Nanobody mutations against flagellar FliJ

The target is the flagellar FliJ protein from Campylobacterales.

Target sequence: MIKKLFNLKKSQTDQKLMFKAELLNSISLFEEQIDDLKRNINTTSVDRHGAISDFMILEIHKDSLRREAKKLESQKNFLLSKLTKVNLEIVQLQKEAEQYDYLLKEEKKELYKKLLLAEEEQASEFIQSRYITG

Starting nanobody, numbered sequentially rather than by an antibody scheme: QLQLQESGPGLVKPSETLSLTCTVSGGGSNLDVFLWGWIRQPPGKGLEWIGHILAGEPPDYEPSLENRVTISVDTSKNQFSLKLSSVTAADTAVYYCARMLRRGYFDHRGQGTLVTVSS

Computed backbone of the complex, before any changes:
Amino acid sequence: MIKKLFNLKKSQTDQKLMFKAELLNSISLFEEQIDDLKRNINTTSVDRHGAISDFMILEIHKDSLRREAKKLESQKNFLLSKLTKVNLEIVQLQKEAEQYDYLLKEEKKELYKKLLLAEEEQASEFIQSRYITG
Amino acid sequence: QLQLQESGPGLVKPSETLSLTCTVSGGGSNLDVFLWGWIRQPPGKGLEWIGHILAGEPPDYEPSLENRVTISVDTSKNQFSLKLSSVTAADTAVYYCARMLRRGYFDHRGQGTLVTVSS
């Protein structure tokens, strides 16, 4: 019974760790996309240093990139909140698994003590039988 | 790991509705955490974003397709779907379902399914 509970917690922990890995990978991809957009905004300003023809068209383009970056930041923040939640769940699952592991070790100690007592009782009965008959 | 599988008819008559379903499984398949969408590739052309959705939120569609497209989610089956009405030969393409990062960008996609619009 306790071993089944321990194995269940390990399986649940593994599932949460897989989900966490996907969140981290996705967050990293969003960060990369956000950085690319910010670089494009800055590079567009520098690249037009010697050949500026229409500031209004340039600002419309930059504003579009800023709006897209804002959307990506919002989605990343949503994923970060999910990451915080799953980290707490993993810690709790690991604590429960440690509690079951401790109980399994105590159960083994008690079983071993019972085995030793049974072996001592059998040895005592064998010795007593030899002396009585013998 | 993450798997996306498109299903649906490969042949659709003009003026009818194209209907595809994507079944999502594996790590990172949460419909209410990640963005899920549809992209297509017409013969000899590049990839076109159709739209995407986060379960519980309104979908986001390509403006030129907005009046013909519906993307929906079935969380009980871990599936999301595409319906494209009033199809013409121009809608013939390989259709992919995907986990989206943003409009036109994805990190995982399915194998793709060819949909031909023909009499």
């Amino acid at each position: 019974m306790i071993k089944k509970l321990f194995n269940l917690k390990k399986s649940q922990t593994d599932q949460k760790l897989m989900f966490k890995a996907e969140l981290l990978n996705s967050i990293s991809l969003f960060e990369e996309q956000i950085d690319d957009l910010k670089r494009n905004i800055n590079t567009t300003s520098v690249d037009r240093h010697g050949a500026i023809s229409d500031f209004m068209i340039l600002e419309i383009h930059k504003d579009s990139l800023r709006r897209e970056a804002k959307k990506l930041e919002s989605q990343k923040n949503f994923l970060l909140s999910k990451l915080t939640k799953v980290n707490l769940e993993i810690v709790q699952l690991q604590k429960e698994a440690e509690q079951y592991d401790y109980l399994l070790k105590e159960e083994k100690k008690e079983l071993y003590k019972k085995l030793l007592l049974a072996e001592e009782e059998q040895a005592s009965e064998f010795i007593q039988s030899r002396y009585i008959t013998g | 790991q993450l798997q996306l599988q498109e299903s649906g008819p490969g042949l659709v008559k003009p003026s009818e509705t194209l209907s595809l379903t994507c079944t999502v499984s594996g790590g990172g398949s949460n419909l209410d955490v990640f963005l899920w969408g549809w992209i297509r590739q017409p013969p000899g052309k590049g990839l076109e974003w159709i739209g995407h959705i986060l379960a519980g939120e309104p979908p986001d569609y390509e403006p030129s397709l907005e009046n013909r497209v519906t993307i929906s989610v079935d969380t009980s089956k871990n599936q999301f779907s595409l319906k494209l009405s009033s199809v013409t030969a121009a809608d013939t393409a390989v259709y992919y379902c995907a986990r989206m990062l943003r409009r036109g960008y994805f990190d995982h996609r399915g194998q793709g399914t060819l949909v031909t619009v023909s009499s």

Every structure and change in binding described here is a computational prediction, not an experimental observation.

1. Problem: What happens when the starting nanobody, the first template, receives Leu35Tyr in CDR1, Leu54Met in CDR2, and Arg99His and Leu101Ile in CDR3? Solution: The design underperforms in silico, so the template stays. In the template, Arg99 forms a salt bridge with target Glu22 and Leu101 rests against target Leu29 and Phe30, while Leu35 and Leu54 only graze FliJ. Mostly uncharged histidine could forfeit the bridge, but the variant cannot be placed reliably and no single mutation can be blamed.

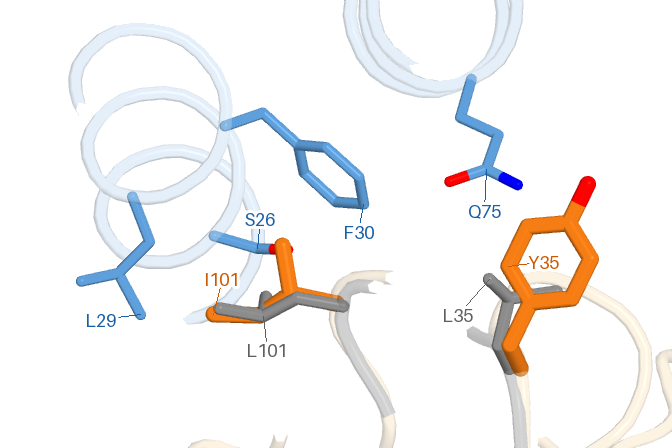
Leu101Ile and Leu35Tyr are overlaid on the earlier pose, with old side chains gray, new ones orange, and target Ser26, Leu29, Phe30 and Gln75 blue. Each close-up shows one of several predicted models, with close polar atoms joined by dashes; the text follows the consensus of the predictions, so the two can differ.

2. Problem: How do Asn30Leu and Phe34Leu in CDR1 fare with Leu54Asn in CDR2 and Arg102Ile in CDR3? Solution: Together they underperform in silico and are dropped. The template's Phe34 covers a largely hydrophobic patch including target Phe19, Leu23 and Leu79, and its Arg102 bonds to target Gln33 and Glu68. Removing both the ring and the charge may be costly, although the new binding geometry is uncertain.

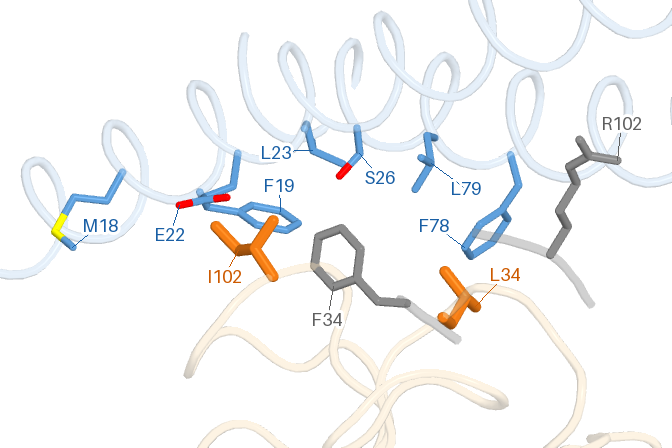
Phe34Leu and Arg102Ile are shown with target residues including Phe19, Glu22, Leu23, Ser26 and Leu79.

3. Problem: What does Leu35Gln in CDR1 do alone? Solution: It outperforms the template in silico and is carried forward. Leucine hardly reaches target Gln75, whereas glutamine hydrogen-bonds to it, probably because one amide offers a donor or acceptor to the other. A salt bridge also appears between binder Asp60 and target Lys71 and may contribute.

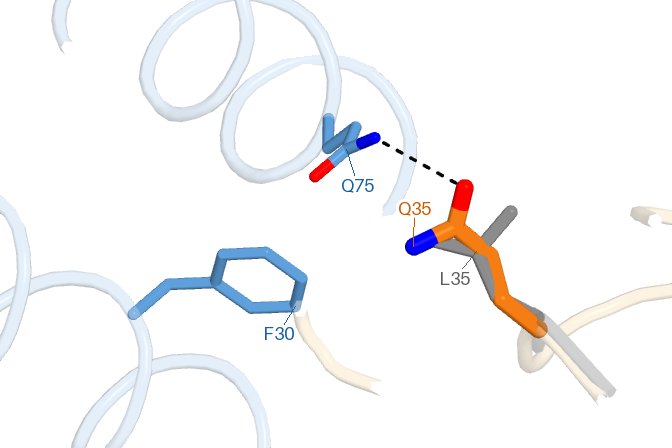
Leu35Gln is shown with target Phe30 and Gln75.

4. Problem: What follows from Gly28His in CDR1? Solution: This design outperforms by a wide margin in silico and becomes the template. Where glycine only brushes target Glu22, histidine hydrogen-bonds to it and lies against both it and target Asn25. The nanobody also shifts: its Arg102 gains a salt bridge to target Asp36 and contact with Leu37, and its Leu101 reaches target Gln33. The bonds from binder Gln35 to target Gln75 and binder Arg99 to target Glu22 are lost. The benefit may therefore reflect the new seating as well as the histidine's own contacts.

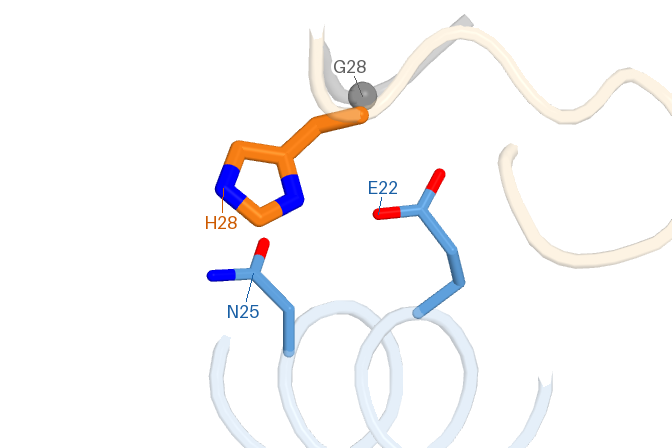
Gly28His is shown with target Glu22 and Asn25, with the old binder overlaid on the new pose.

5. Problem: How does Val33Ile in CDR1 compare? Solution: It performs about the same in silico, and the template stays. Both residues sit against target Phe19, Glu22 and Leu23 and make a backbone hydrogen bond to target Ser26. Isoleucine trades packing against target Ser26 for Leu79, while binder His28 switches its hydrogen bond from target Glu22 to Asn25. These exchanges appear to balance.

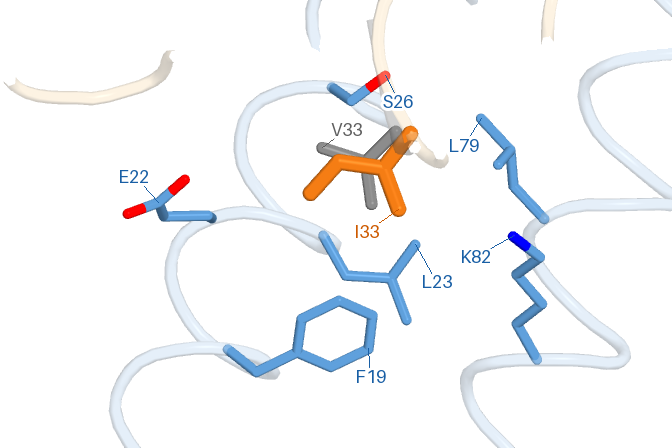
Val33Ile is shown among target Phe19, Glu22, Leu23, Ser26, Leu79 and Lys82.

6. Problem: What is the effect of Leu54Ile in CDR2? Solution: The design underperforms badly in silico and is discarded. In the current template, leucine nestles against target Gln75, Phe78 and Leu79, but isoleucine keeps no consistent contact. The two are equal in size and similarly hydrophobic, so shape is the likely cause: branching next to the backbone may prevent the same fit.

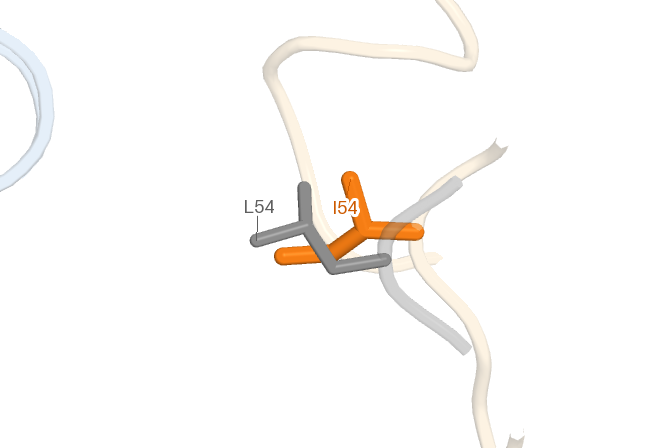
Leu54Ile is shown with the old binder overlaid on the new pose and no target residue near enough to draw.

7. Problem: What comes of combining Val33Thr and Phe34Asn in CDR1, Leu54Arg in CDR2 and Arg102Ser in CDR3? Solution: In silico the combination greatly underperforms, so it is not kept. Three hydrophobic side chains that cover target residues such as Phe19, Leu29 and Phe78 become polar or charged. Serine also cannot replace arginine's salt bridges to target Asp36 and Glu68. Any of these could matter, and there is no dependable model of the complex to consult.

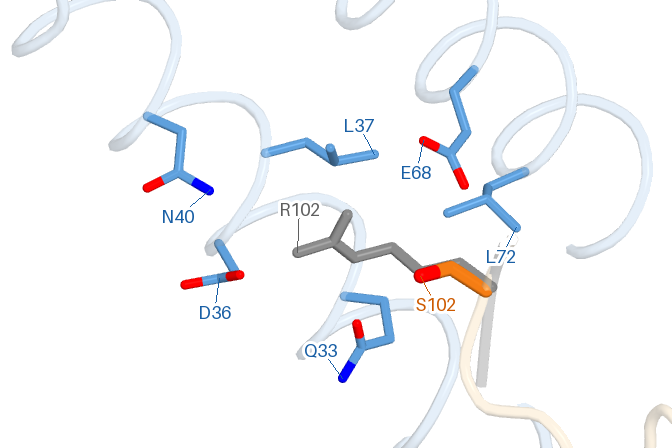
Arg102Ser is overlaid on the earlier pose near target Gln33, Asp36, Leu37, Glu68 and Leu72.

8. Problem: How does the template respond to Pro58Asp in CDR2? Solution: Performance is essentially unchanged in silico, and proline stays. Either residue only skims target Lys71. Aspartate forms no salt bridge with it, suggesting that an opposite charge nearby is not enough without suitable geometry.

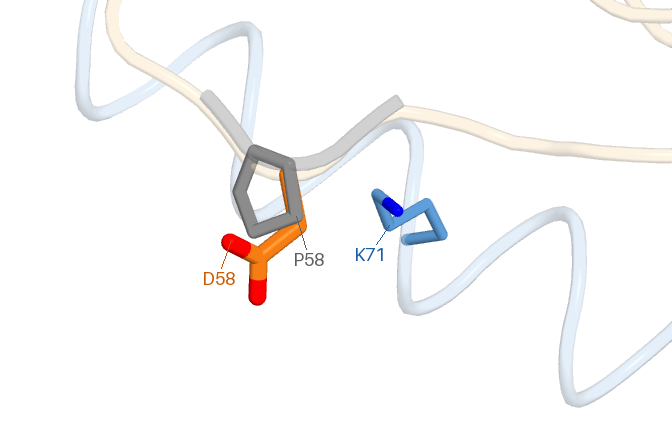
Pro58Asp is shown with target Lys71.

9. Problem: What does Arg102Gly in CDR3 do alone? Solution: It underperforms severely in silico, and arginine is retained. That arginine hydrogen-bonds to target Gln33, forms salt bridges with target Asp36 and Glu68, and lies along target Leu37 and Leu72. Glycine has no side chain for any of this and may loosen the loop. Although the variant's position is unresolved, this single mutation shows how much the template depends on residue 102.

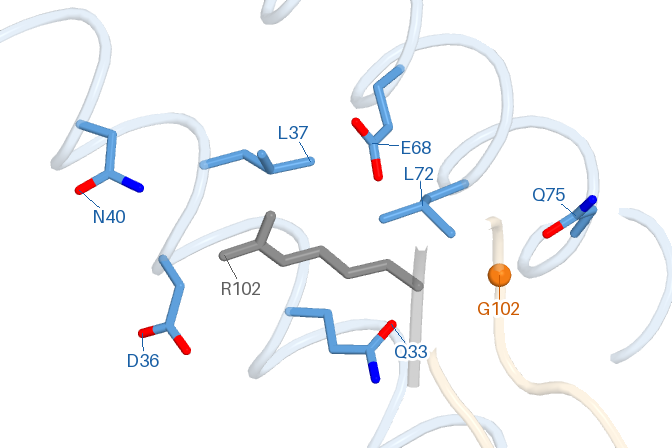
Arg102Gly is shown with target residues including Gln33, Asp36, Leu37, Glu68 and Leu72.

10. Problem: What happens with Pro59Gln in CDR2? Solution: The design roughly matches the template in silico and is not adopted. Proline makes only glancing contact with target Lys71, and glutamine finds no lasting partner. Like its neighbour, this position seems peripheral to the interface.

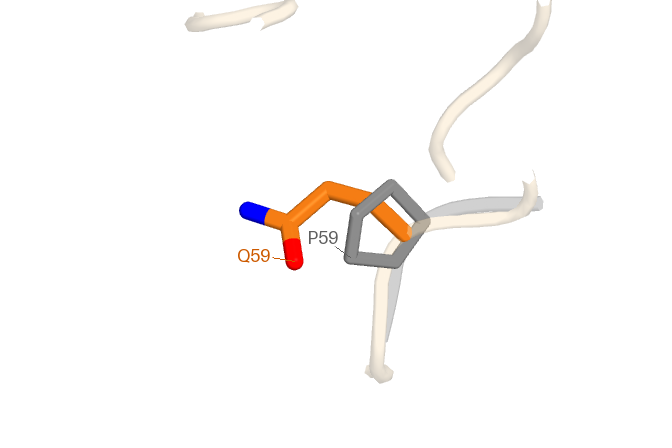
Pro59Gln is shown with no target residue close enough to draw.

11. Problem: How does Asn30Ile in CDR1 fare? Solution: It underperforms by a large margin in silico, leaving the template as it is. Asparagine fits against target Phe19 and Glu22, while the isoleucine variant has no trustworthy placement. A branched, nonpolar side chain may suit the nearby acid or the loop's shape poorly, but the contacts alone do not explain so large a loss.

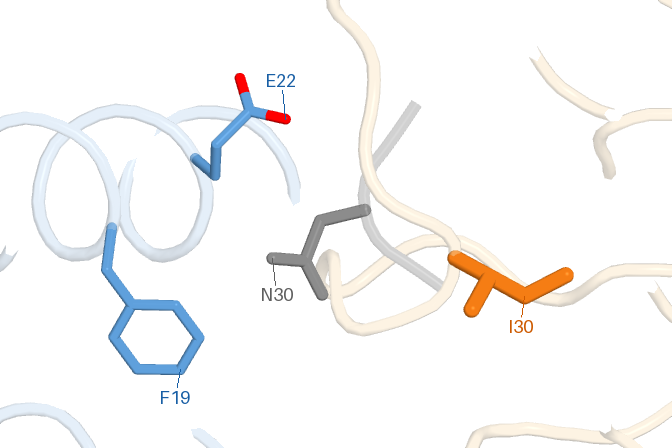
Asn30Ile is overlaid on the earlier pose beside target Phe19 and Glu22.

12. Problem: What results from Ser29Val in CDR1 with Arg99Asn, Arg102Lys and Arg103Gln in CDR3? Solution: The set strongly underperforms in silico and is dropped. In the template, Ser29 and Arg103 use their backbones to hydrogen-bond to target Glu22 and Glu68 respectively, and Arg102 pairs with target Asp36 and Glu68. Less positive charge in CDR3, or altered loop shapes, could be responsible. The new arrangement is uncertain, and the mutations' effects cannot be separated.

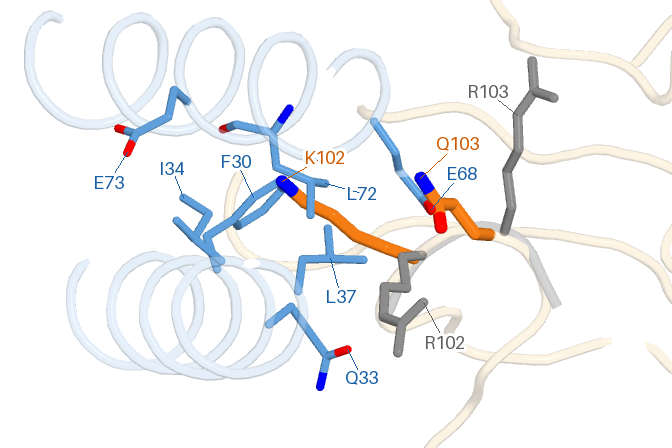
Arg102Lys and Arg103Gln are overlaid on the earlier pose near target Gln33, Leu37, Glu68 and Leu72.

13. Problem: What results from Asp32Gly and Val33Ile in CDR1, Glu57Arg in CDR2 and Tyr105Arg in CDR3? Solution: The set outperforms in silico, and all four mutations enter the template. Binder Arg57 keeps glutamate's contact with target Phe78 and adds hydrogen bonds to target Ser74 and Gln75. Binder Arg105 forms a salt bridge with target Asp36, where tyrosine has no stable partner. Binder positions 32 and 33 keep their backbone bonds to target Lys82 and Ser26. Elsewhere, binder Gln35 regains its bond to target Gln75, while His28 loses a hydrogen bond to target Glu22 and Arg102 its bridge to target Glu68. The new arginines are plausible contributors, but neither is tested alone.

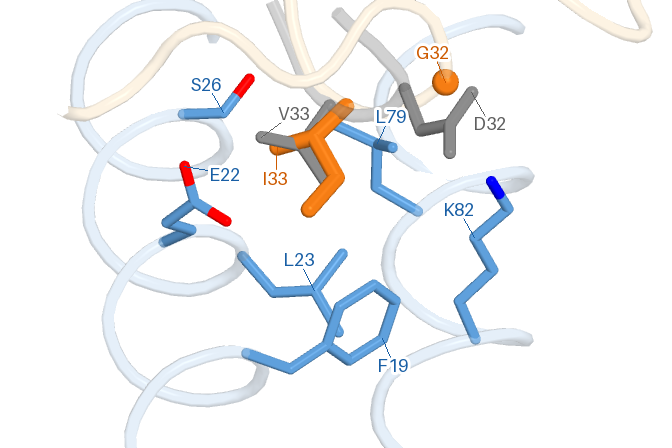
Val33Ile and Asp32Gly are shown with target Phe19, Glu22, Leu23, Ser26, Leu79 and Lys82.

14. Problem: What does Arg102Lys in CDR3 do alone? Solution: It comes out about level in silico, so arginine stays. Lysine still lies against target Glu68 and Leu72 but gives up the contacts with target Gln33, Asp36 and Leu37. A long, positive side chain may be sufficient in this template, perhaps because binder Arg105 now also pairs with target Asp36.

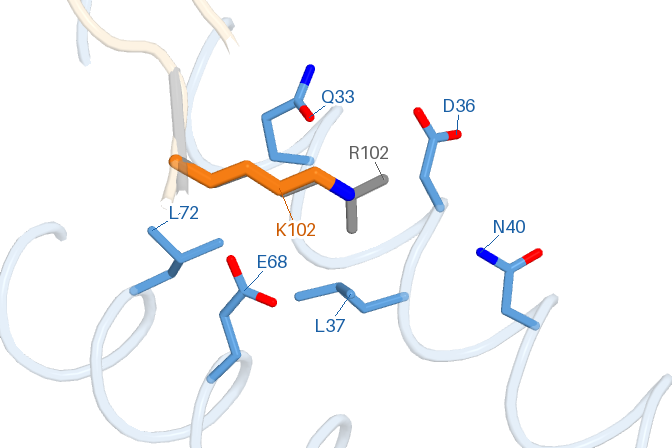
Arg102Lys is shown with target Gln33, Asp36, Leu37, Asn40, Glu68 and Leu72.

15. Problem: What is the effect of Asp107Arg in CDR3? Solution: The design underperforms heavily in silico and is set aside. Aspartate scarcely meets target Leu29, so its direct contacts do not account for the result, and the variant cannot be positioned with confidence. Reversing the charge in an arginine-rich loop might disturb its conformation.

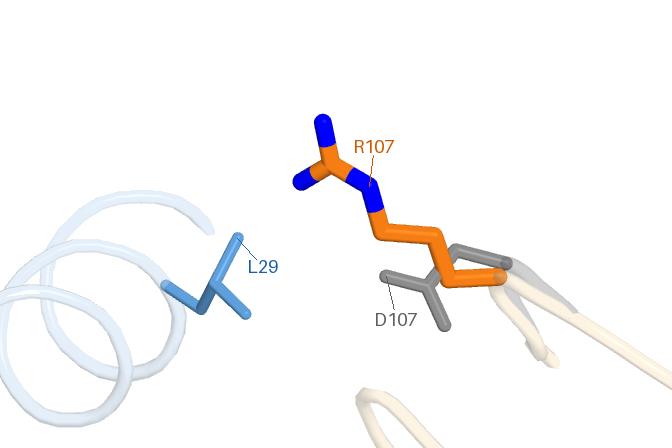
Asp107Arg is overlaid on the earlier pose beside target Leu29.

16. Problem: How does Phe34Tyr in CDR1 compare? Solution: It is on a par with the template in silico and is not carried forward. Both rings rest on target Ser26 and Leu29, and tyrosine adds hydrogen bonds to target Glu22 and Asn25. Binder His28 regains a bond to target Glu22 but loses packing against Asn25. The added bonds may merely repay the cost of taking polar groups out of water.

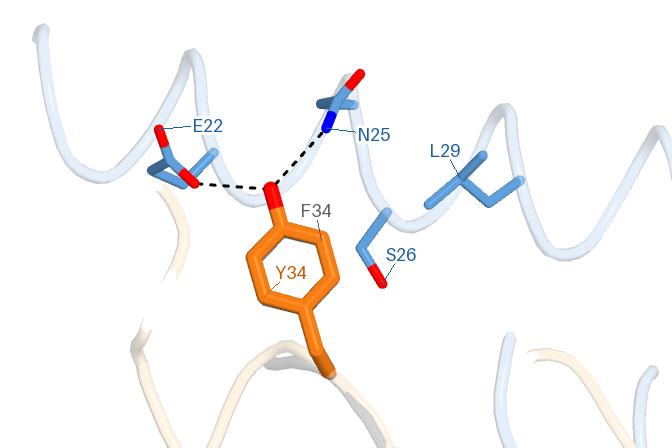
Phe34Tyr is shown with target Glu22, Asn25, Ser26 and Leu29.

17. Problem: What happens with His28Gly, Phe34Tyr and Gln35Leu in CDR1 plus Arg103Pro in CDR3? Solution: There is little difference in silico, and the template holds. Glycine gives up most of histidine's contacts, and leucine loses the bond to target Gln75 while staying against target Phe30. Binder Arg57 also loses hold of target Gln75. In return, binder Tyr34 bonds to target Asn25, Leu54 reaches target Leu79, and Arg102 recovers its bridge to target Glu68, which proline also touches. Two previously helpful mutations are thus undone without clear cost, suggesting that their value depends on the surrounding sequence.

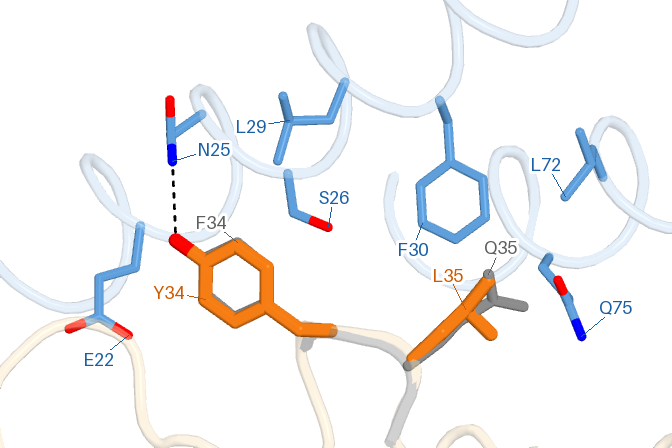
Phe34Tyr and Gln35Leu are shown with target residues including Asn25, Ser26, Leu29, Phe30 and Gln75.

18. Problem: How do Leu54Val, Ala55Ser and Asp60Phe in CDR2 fare with Arg102Tyr in CDR3? Solution: They underperform sharply in silico and are not kept. Neutral rings replace the residues that form salt bridges with target Lys71 and Asp36. Valine shortens the side chain lying against target Gln75 and Phe78, and it branches like the isoleucine of design 6. Each is a possible cause, but none is isolated and the modelled complex is unreliable.

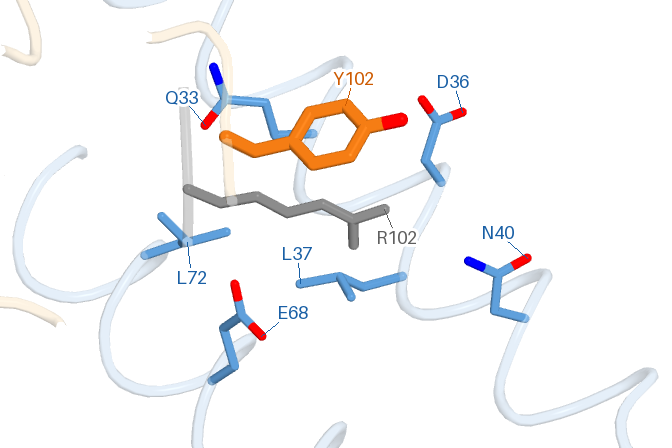
Arg102Tyr is shown with target Gln33, Asp36, Leu37, Asn40, Glu68 and Leu72.

The best overall is design 13, which carries Gly28His, Asp32Gly, Val33Ile, Leu35Gln, Glu57Arg and Tyr105Arg. It far outperforms the starting nanobody in silico, and its interface is predicted with confidence.

Final sequence: QLQLQESGPGLVKPSETLSLTCTVSGGHSNLGIFQWGWIRQPPGKGLEWIGHILAGRPPDYEPSLENRVTISVDTSKNQFSLKLSSVTAADTAVYYCARMLRRGRFDHRGQGTLVTVSS

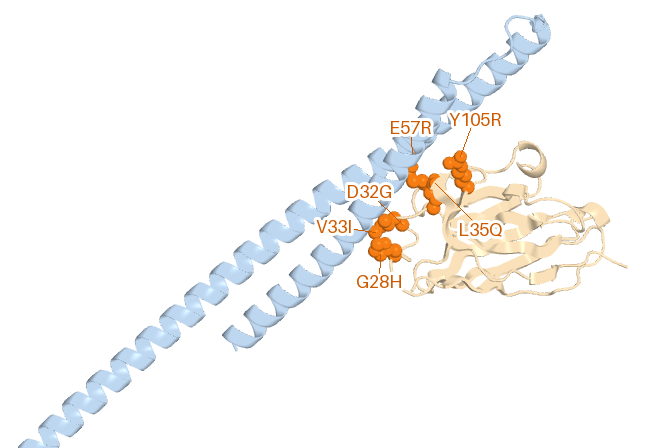
The whole final complex is shown with the target pale blue, the binder pale orange and the side chains that differ from the start as orange spheres.

On this helical surface of FliJ, the predictions favor well-fitted hydrophobic contacts flanked by polar and charged partners. In CDR1, they favor Val or Ile at 33 against target Phe19 and Leu23, Phe or Tyr at 34 over target Ser26 and Leu29, and retention of Asn30. Binder His28, facing target Glu22 and Asn25, and Gln35, facing target Gln75, each help when introduced, though another combination does about as well without them.

In CDR2, the predictions favor Leu54 against target Gln75 and Phe78. The best design also places Arg57 by target Ser74 and Gln75, and Asp60 opposite target Lys71. In CDR3, they favor a long, positive side chain at 102 near target Asp36 and Glu68, accompanied in the best design by Leu101 on target Leu29 and Arg105 at target Asp36.

The single mutations that the predictions disfavor are isoleucine at binder position 30 or 54, glycine at 102 and arginine at 107. Changing several established contact residues at once is also risky, while the mutations tried at peripheral positions 58 and 59 bring no predicted gain.